# Shaping a minibinder for an ABC transporter

The target is an ABC transporter from Alcanivorax hongdengensis, or possibly one domain of it.

Target sequence: MDEAERCHRLAILQRGRLMTEGSPEQLKHELPAVPLLVQTPTPRKAQQVIRDLDGVFSSVQIGASLRVLVTEADRQQTIDQALRRAGINASVAPTDANLEDVFVAATHHQQAREGQPS

Its site combines strand residues Arg9 to Gln14, Leu18 and Glu21 with nearby loops and the helical residues Glu3, Ala4, Arg6, Glu100, Phe103 and Thr107.

The starting minibinder has 63 residues: SFRSFFDAGSTVARAIEIVRNRETVTLEVDGRTYTAERGKSPNSVRIYEVKDPDRPPLLILVQ

Here is the predicted structure of the unmutated complex.
């Protein structure tokens, strides 16, 4: 993503179709999603809980953290409560958008359909 | 604008070929000449207009 951060404009194609285009700053600013950072000693278990919640675009494990993209900011409380109910020790906080989030949001259909042909 | 550039069809096919074959390609769109080449990142294409060095490059991420 470093090369993409340094260009003036970028475009994301999926299956030969233009999904989004703009400057890096425009795409991050106009991101139709809210990025959250979940920190927990049990990220695999947390991901299983979060994956089933309404309004979750995606989750990606990075070490002891998950980057979770959600539809709206109120999903933060929903995720926090679901993790507490599951007995998972975690903190959930907003984080800054990056171009990886933009890429994930633009291609959301493929990730949301895990385990099915798309 | 930029959307019209990609709707040309041939540009998309060439972007895919550049990623697969690591080629440099000359493109002509709306009377302008561009160079397209594989970027540093996997599955990326860098496009720039050679005659206008003040115009920054475009980057295409191919999924």
């Amino acid at each position: 993503m470093d090369e993409a951060e340094r260009c003036h404009r970028l475009a994301i194609l999926q299956r030969g179709r233009l999904m989004t285009e703009g400057s890096p700053e425009q795409l991050k600013h106009e991101l139709p999603a809210v990025p959250l950072l979940v920190q927990t000693p049990t990220p695999r278990k947390a991901q299983q809980v979060i994956r089933d919640l309404d309004g979750v675009f995606s989750s990606v494990q990075i070490g002891a953290s998950l980057r979770v993209l959600v539809t709206e900011a109120d999903r933060q409380q929903t995720i926090d409560q679901a993790l507490r109910r599951a007995g998972i020790n975690a903190s959930v906080a907003p984080t800054d958008a990056n171009l990886e989030d933009v890429f994930v949001a633009a291609t959301h259909h493929q990730q949301a359909r895990e385990g099915q042909p798309s | 604008s930029f959307r019209s550039f990609f709707d040309a069809g041939s540009t998309v096919a060439r972007a895919i070929e550049i990623v697969r074959n690591r080629e440099t390609v000359t493109l002509e769109v709306d009377g302008r000449t561009y160079t397209a080449e594989r970027g540093k990142s996997p599955n990326s294409v860098r496009i720039y207009e050679v005659k206008d060095p003040d115009r920054p490059p475009l980057l295409i991420l191919v999924q």

All structures and outcomes here are computed predictions, untested by experiment. Each mutant is compared with the parent, meaning the best design so far, and residues belong to the binder unless assigned to the target.

## 1. F6I/L58N/L59Y

What happens when Phe6 in the first helix becomes isoleucine, and Leu58 and Leu59 in the fourth strand become asparagine and tyrosine? The parent cannot be placed reliably on the target, so its contacts are unknown. The mutant is a poorer predicted binder, and its placement is also uncertain.

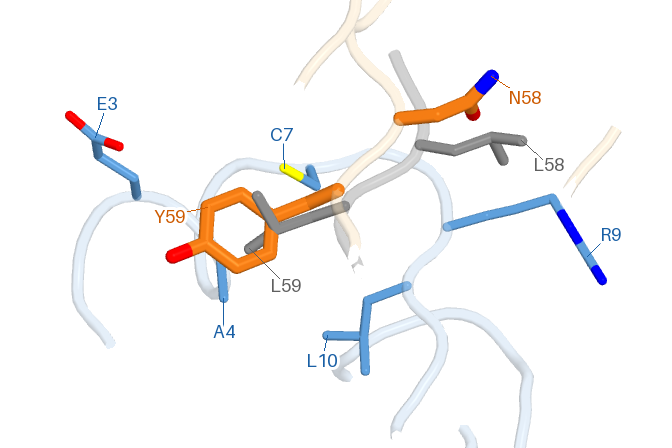
L59Y and L58N near target Glu3, Cys7 and Leu10, with old side chains gray, new ones orange and target residues blue. The close-ups each come from a single predicted structure, whose polar contacts are dashed; only those that persist from model to model count as bonds in the text.

## 2. F6H/V12L/Q63L

What about histidine at position 6, with leucines replacing Val12 in the second helix and the terminal Gln63? Predicted binding is about the same, and the parent stays.

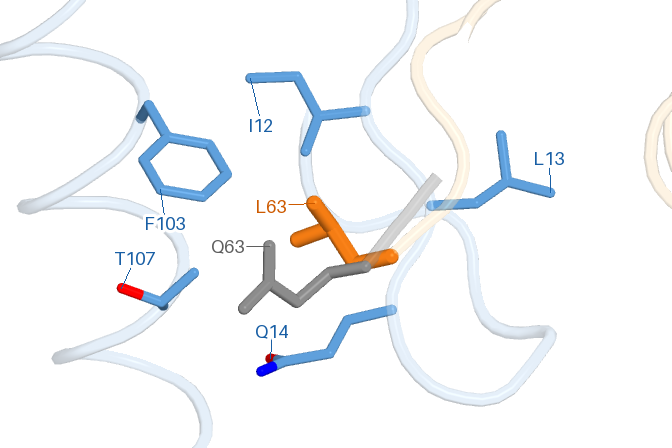
Q63L beside target Ile12, Leu13 and Phe103.

## 3. L61I

Does moving the side-chain branch of Leu61, in the fourth strand, matter? Isoleucine gives a comparable predicted binder, still without a dependable pose, and is not kept.

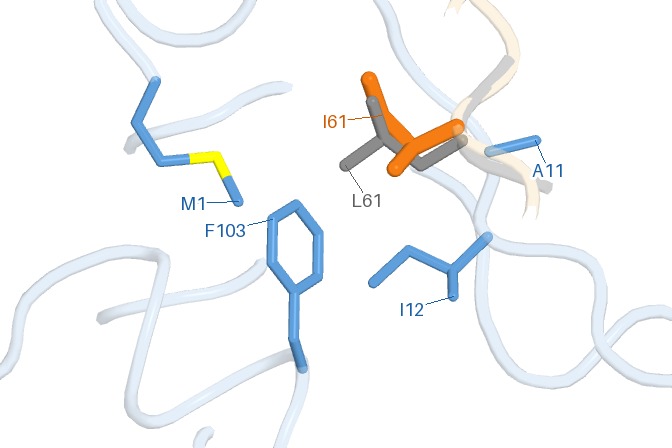
L61I with target Ala11, Ile12 and Phe103.

## 4. V12Y/S44G

How does the design take tyrosine for Val12 and glycine for Ser44 in the third strand? It becomes a poorer predicted binder. Glycine may loosen the strand, but neither replacement is tested alone.

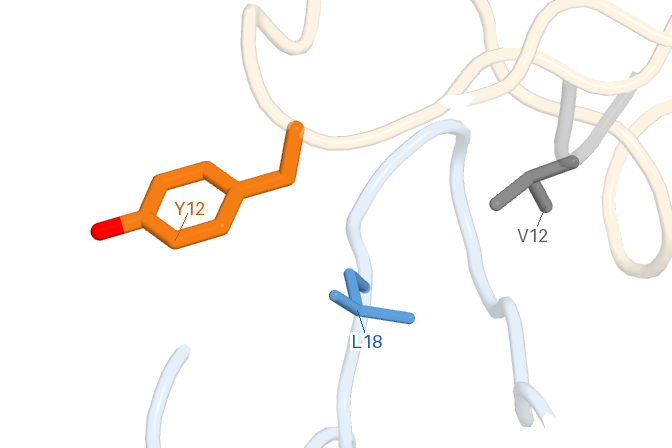
V12Y near target Leu18, with the old binder overlaid on the new pose.

## 5. V12A

What if Val12 shrinks to alanine? Predicted binding is essentially unchanged, suggesting that valine's extra bulk contributes little. The parent remains.

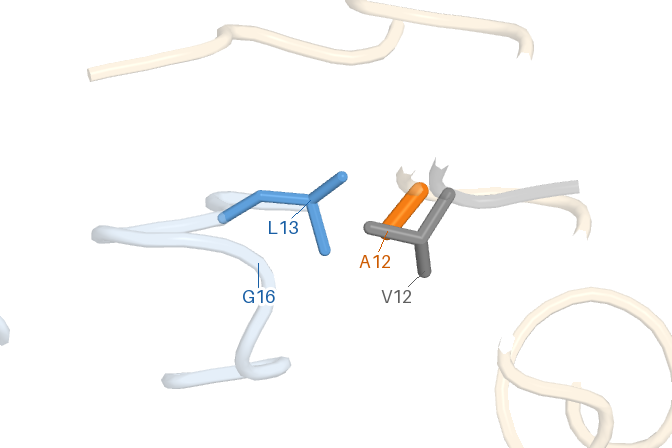
V12A beside target Leu13 and Gly16.

## 6. G39F/L59Q

What follows from phenylalanine at loop residue Gly39 and polar glutamine at Leu59? The result is a poorer predicted binder, with no trustworthy contacts to explain it.

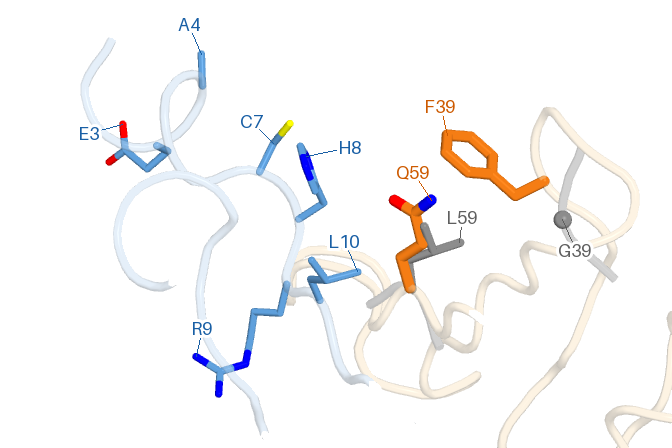
L59Q and G39F with target Glu3, Cys7, His8 and Leu10.

## 7. S41N/S44R

Suppose loop residue Ser41 becomes asparagine while Ser44 gains a positive charge as arginine: which way does the prediction move? This pair makes a poorer predicted binder, for reasons the unsettled pose leaves open.

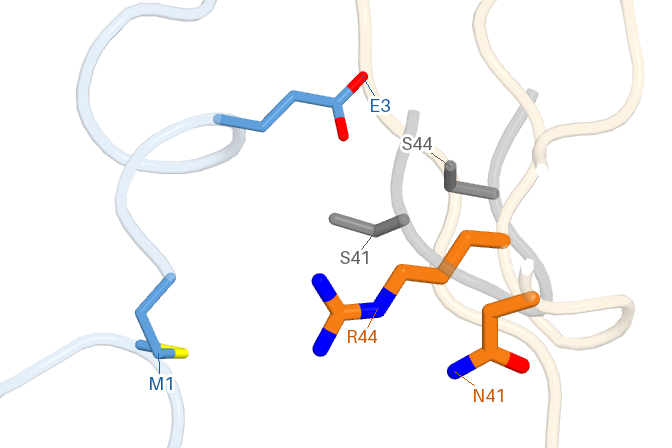
S44R and S41N near target Met1 and Glu3.

## 8. G39Y/L59M

How does tyrosine at Gly39 fare when Leu59 becomes methionine, another hydrophobic residue? The mutant is a poorer predicted binder. Lost loop flexibility or the loss of leucine's shape could be responsible.

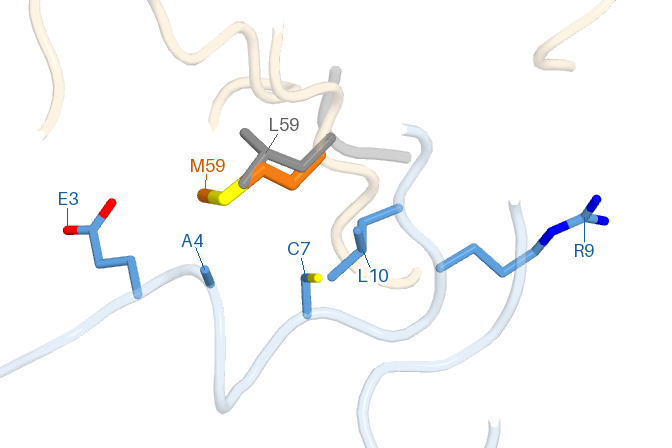
L59M beside target Ala4, Cys7 and Leu10.

## 9. F6Y/L58S/L61A

What comes of adding a hydroxyl to Phe6 while trimming Leu58 to serine and Leu61 to alanine? A poorer predicted binder results, perhaps because the fourth strand loses hydrophobic surface.

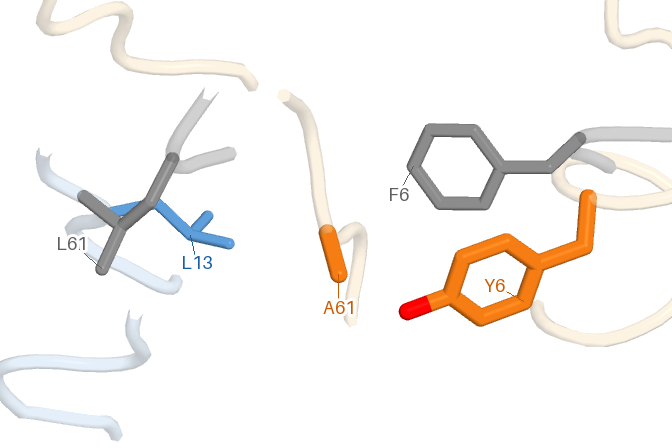
L61A and F6Y with target Leu13, the old binder superimposed on the new pose.

## 10. L59K

What does lysine do in place of Leu59, with nothing else changed? It gives a poorer predicted binder, which hints that this position prefers a nonpolar side chain.

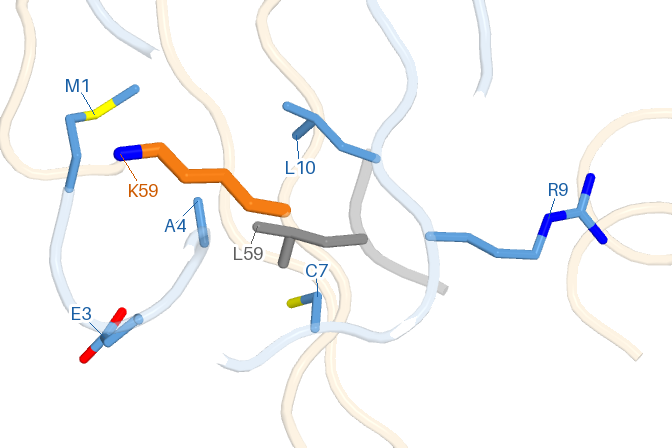
L59K near target Glu3, Arg9 and Leu10.

## 11. L59A

And if Leu59 becomes the small, nonpolar alanine? This too is a poorer predicted binder. Every mutant lacking Leu59 has lost ground, so leucine's size and shape probably matter along with its hydrophobicity. The starting design is still the parent.

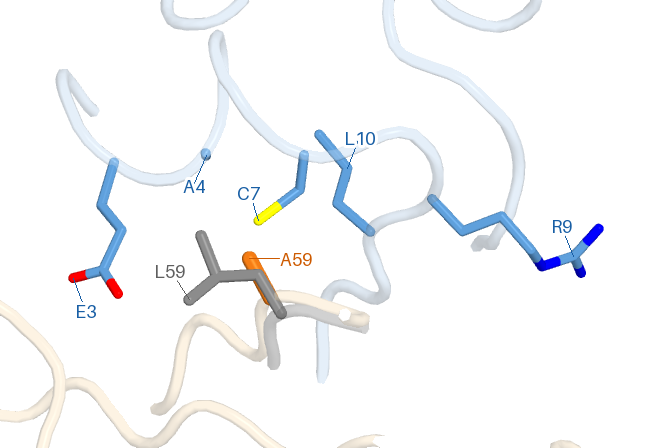
L59A with target Ala4, Cys7 and Leu10.

## 12. K40E/E49D

What is the effect of reversing the charge of Lys40 and shortening Glu49 to aspartate, two loop residues with no known contacts? The mutant is a better predicted binder and becomes the parent.

A credible pose now appears. Glu40 forms a salt bridge with target Arg6, and it rests against target Glu3 with a backbone hydrogen bond, despite their like charges. Asp49 makes no lasting contact. Pairing with the arginine, which lysine would repel, plausibly explains the gain, although the two replacements are not separated.

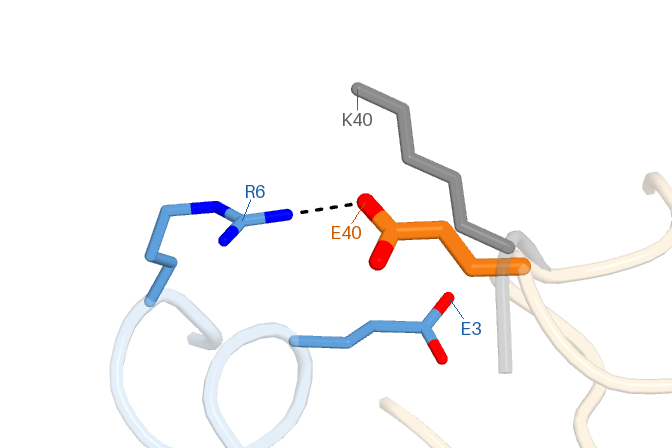
K40E with target Glu3 and Arg6.

## 13. S41R/L58F

Ser41 only grazes target Glu3, while Leu58 lies against target Arg9 and Leu10. What do arginine and phenylalanine bring in their places? Together they make a better predicted binder, and both are carried forward.

Arg41 forms salt bridges with target Asp2 and Glu100 and leans on target Phe103, while Phe58 keeps the contact with target Arg9. Elsewhere, Arg3 pairs with target Glu21 and Leu61 meets target Phe103, though Ser44 loses a hydrogen bond to target Glu3. A long, positive side chain seems suited to acidic groups beyond serine's reach, but Phe58 may share the credit.

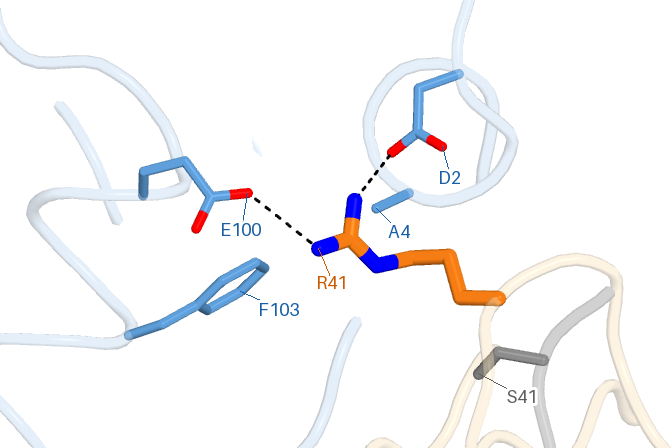
S41R with target Asp2, Glu100 and Phe103.

## 14. V12M/L61I/V62W

Val12 touches target Leu13 and Gly16. Leu61 makes main-chain hydrogen bonds with target Ala11 and Leu13 and contacts target Phe103, while Val62 just brushes target Leu13. How do methionine, isoleucine and tryptophan compare? The mutant is a better predicted binder and takes over as parent.

Met12 and Ile61 both lie against target Leu13. Trp62 now makes the main-chain bonds to target Ala11 and Leu13, and its side chain settles among target Ala4, Leu10, Leu99 and Phe103. Gln63 loses its backbone bond to target Arg15. The strand appears to shift, letting a large ring cover hydrophobic surface, though no replacement is isolated in this parent.

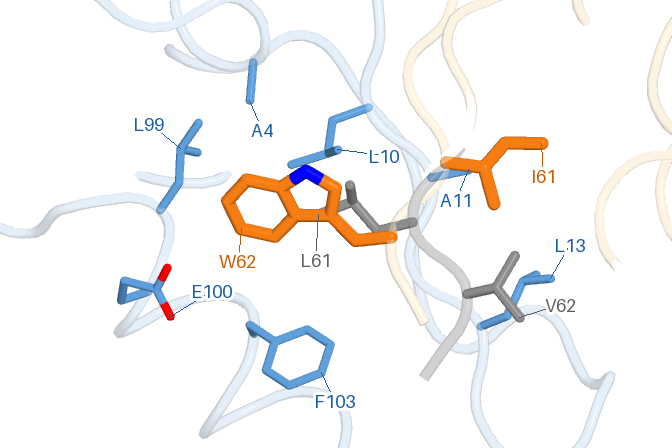
L61I and V62W among target Ala4, Leu10, Leu13, Leu99 and Phe103.

## 15. G39R/R41G

Gly39 hardly reaches target Glu3, and Arg41 forms a salt bridge with target Glu100. What happens if the two trade places? The mutant is a far poorer predicted binder, and the parent stands.

The binder no longer has a reliable pose. Arginine may need to sit at position 41 to reach its partner, or the loop may need Gly39, which has been replaced only in mutants that lost ground.

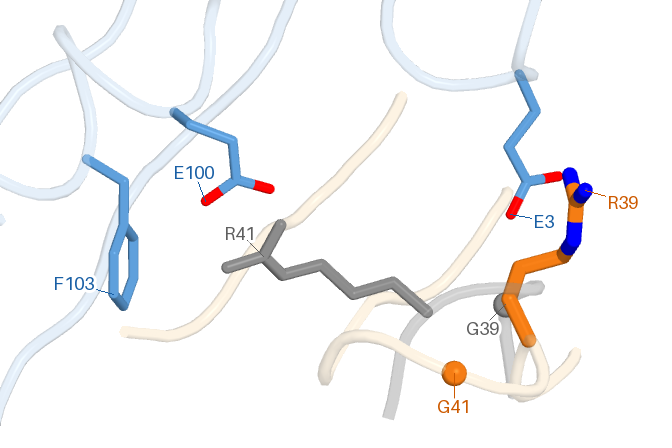
R41G and G39R near target Glu3, Glu100 and Phe103, with the mutant overlaid on the parent's pose.

## 16. R46L

Arg46, in the third strand, lies along target Glu3 and forms a salt bridge with it. How does leucine serve there? It yields a poorer predicted binder, so arginine stays.

Leu46 still touches target Glu3 but cannot pair with its charge, and Leu59 loses contact with target Leu10. These losses apparently outweigh new contacts from Phe2, Phe6 and Arg41 to target Ala11, Leu13 and Met1, respectively.

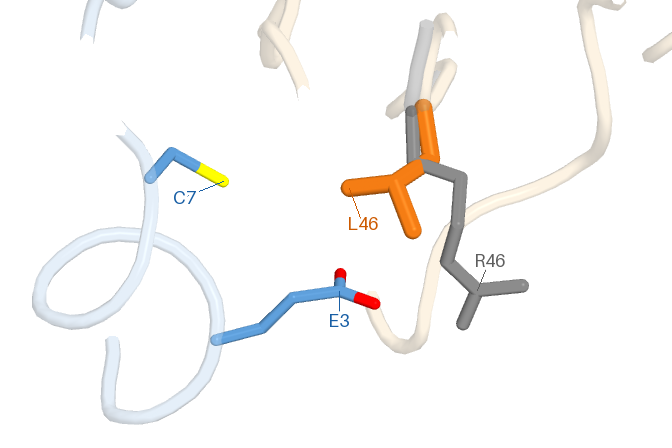
R46L beside target Glu3 and Cys7.

## 17. F2Y/F6M

In the first helix, Phe2 rests on target Arg9 and Glu21, and Phe6 on target Ala11. What changes with tyrosine and methionine? Predicted binding stays about level, and neither replacement is kept.

Tyr2 retains those contacts and adds a hydrogen bond to target Glu21, while Met6 touches target Leu18 instead. The new bond may do little more than replace bonds to water.

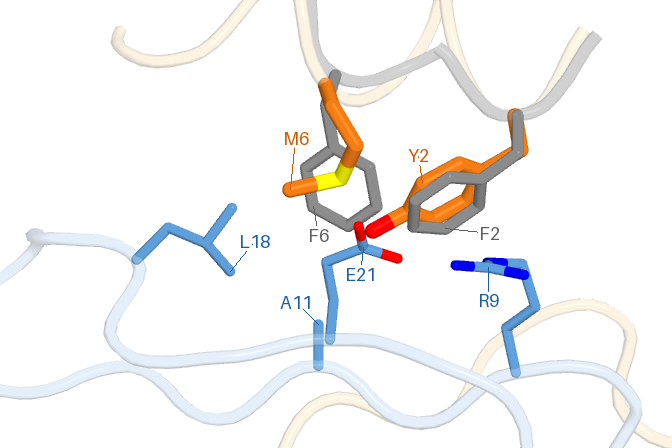
F2Y and F6M with target Arg9, Ala11, Leu18 and Glu21.

## 18. S10M

Ser10 sits in a loop and has no persistent contact with the target. What does methionine do here? The mutant is a better predicted binder and becomes the parent.

Met10 has no persistent contact either, so direct interactions do not explain the gain. Phe2 gains contacts with target Ala11, Leu13 and Leu18, while Met12 leaves target Leu13 and Pro57 leaves target Cys7. The replacement may act indirectly by repositioning the first helix.

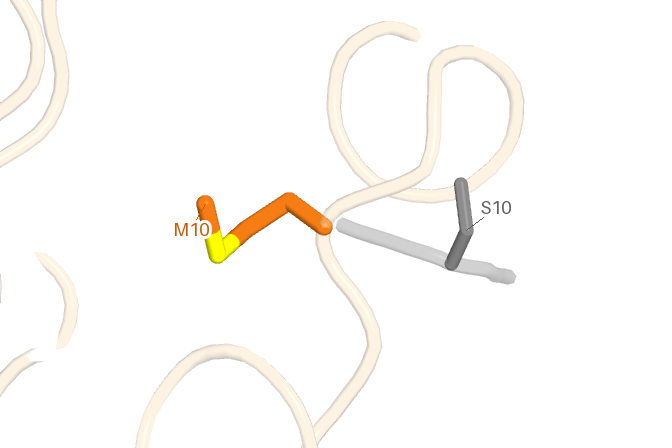
S10M with the old binder overlaid on the new pose and no target residue near enough to draw.

## What does this target want from a binder?

The best design carries S10M/V12M/K40E/S41R/E49D/L58F/L61I/V62W. It is a far better predicted binder than the start, with a confidently modelled interface.

Final sequence: SFRSFFDAGMTMARAIEIVRNRETVTLEVDGRTYTAERGERPNSVRIYDVKDPDRPPFLIIWQ

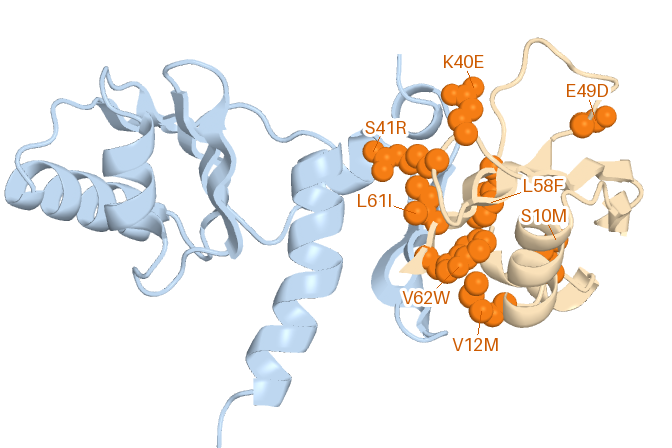
The final complex, with the target pale blue, the binder pale orange and side chains that differ from the start as orange spheres.

The predictions favor a binder strand that pairs with the target's strand. Pro57, Leu59, Ile61 and Gln63 make main-chain hydrogen bonds along target His8 to Leu13, with hydrophobic side chains alongside. Leucine is favored at position 59, against target Glu3, Ala4, Cys7 and Leu10, and Phe58 covers target Arg9, Ala11 and Glu21. In the final model, Ile61 meets target Phe103 and Trp62 meets target Leu13, so tryptophan's exact seat varies between predictions. From the first helix, aromatic Phe2 covers target Ala11, Leu13 and Leu18.

Beside the strand, the predictions favor complementary charges: an acid at position 40 for target Arg6, arginine at 41 for target Asp2 or Glu100, and arginine at 46 for target Glu3. They disfavor shrinking Leu59 or giving it a positive charge, trading Arg46 for leucine, and above all exchanging Gly39 with Arg41.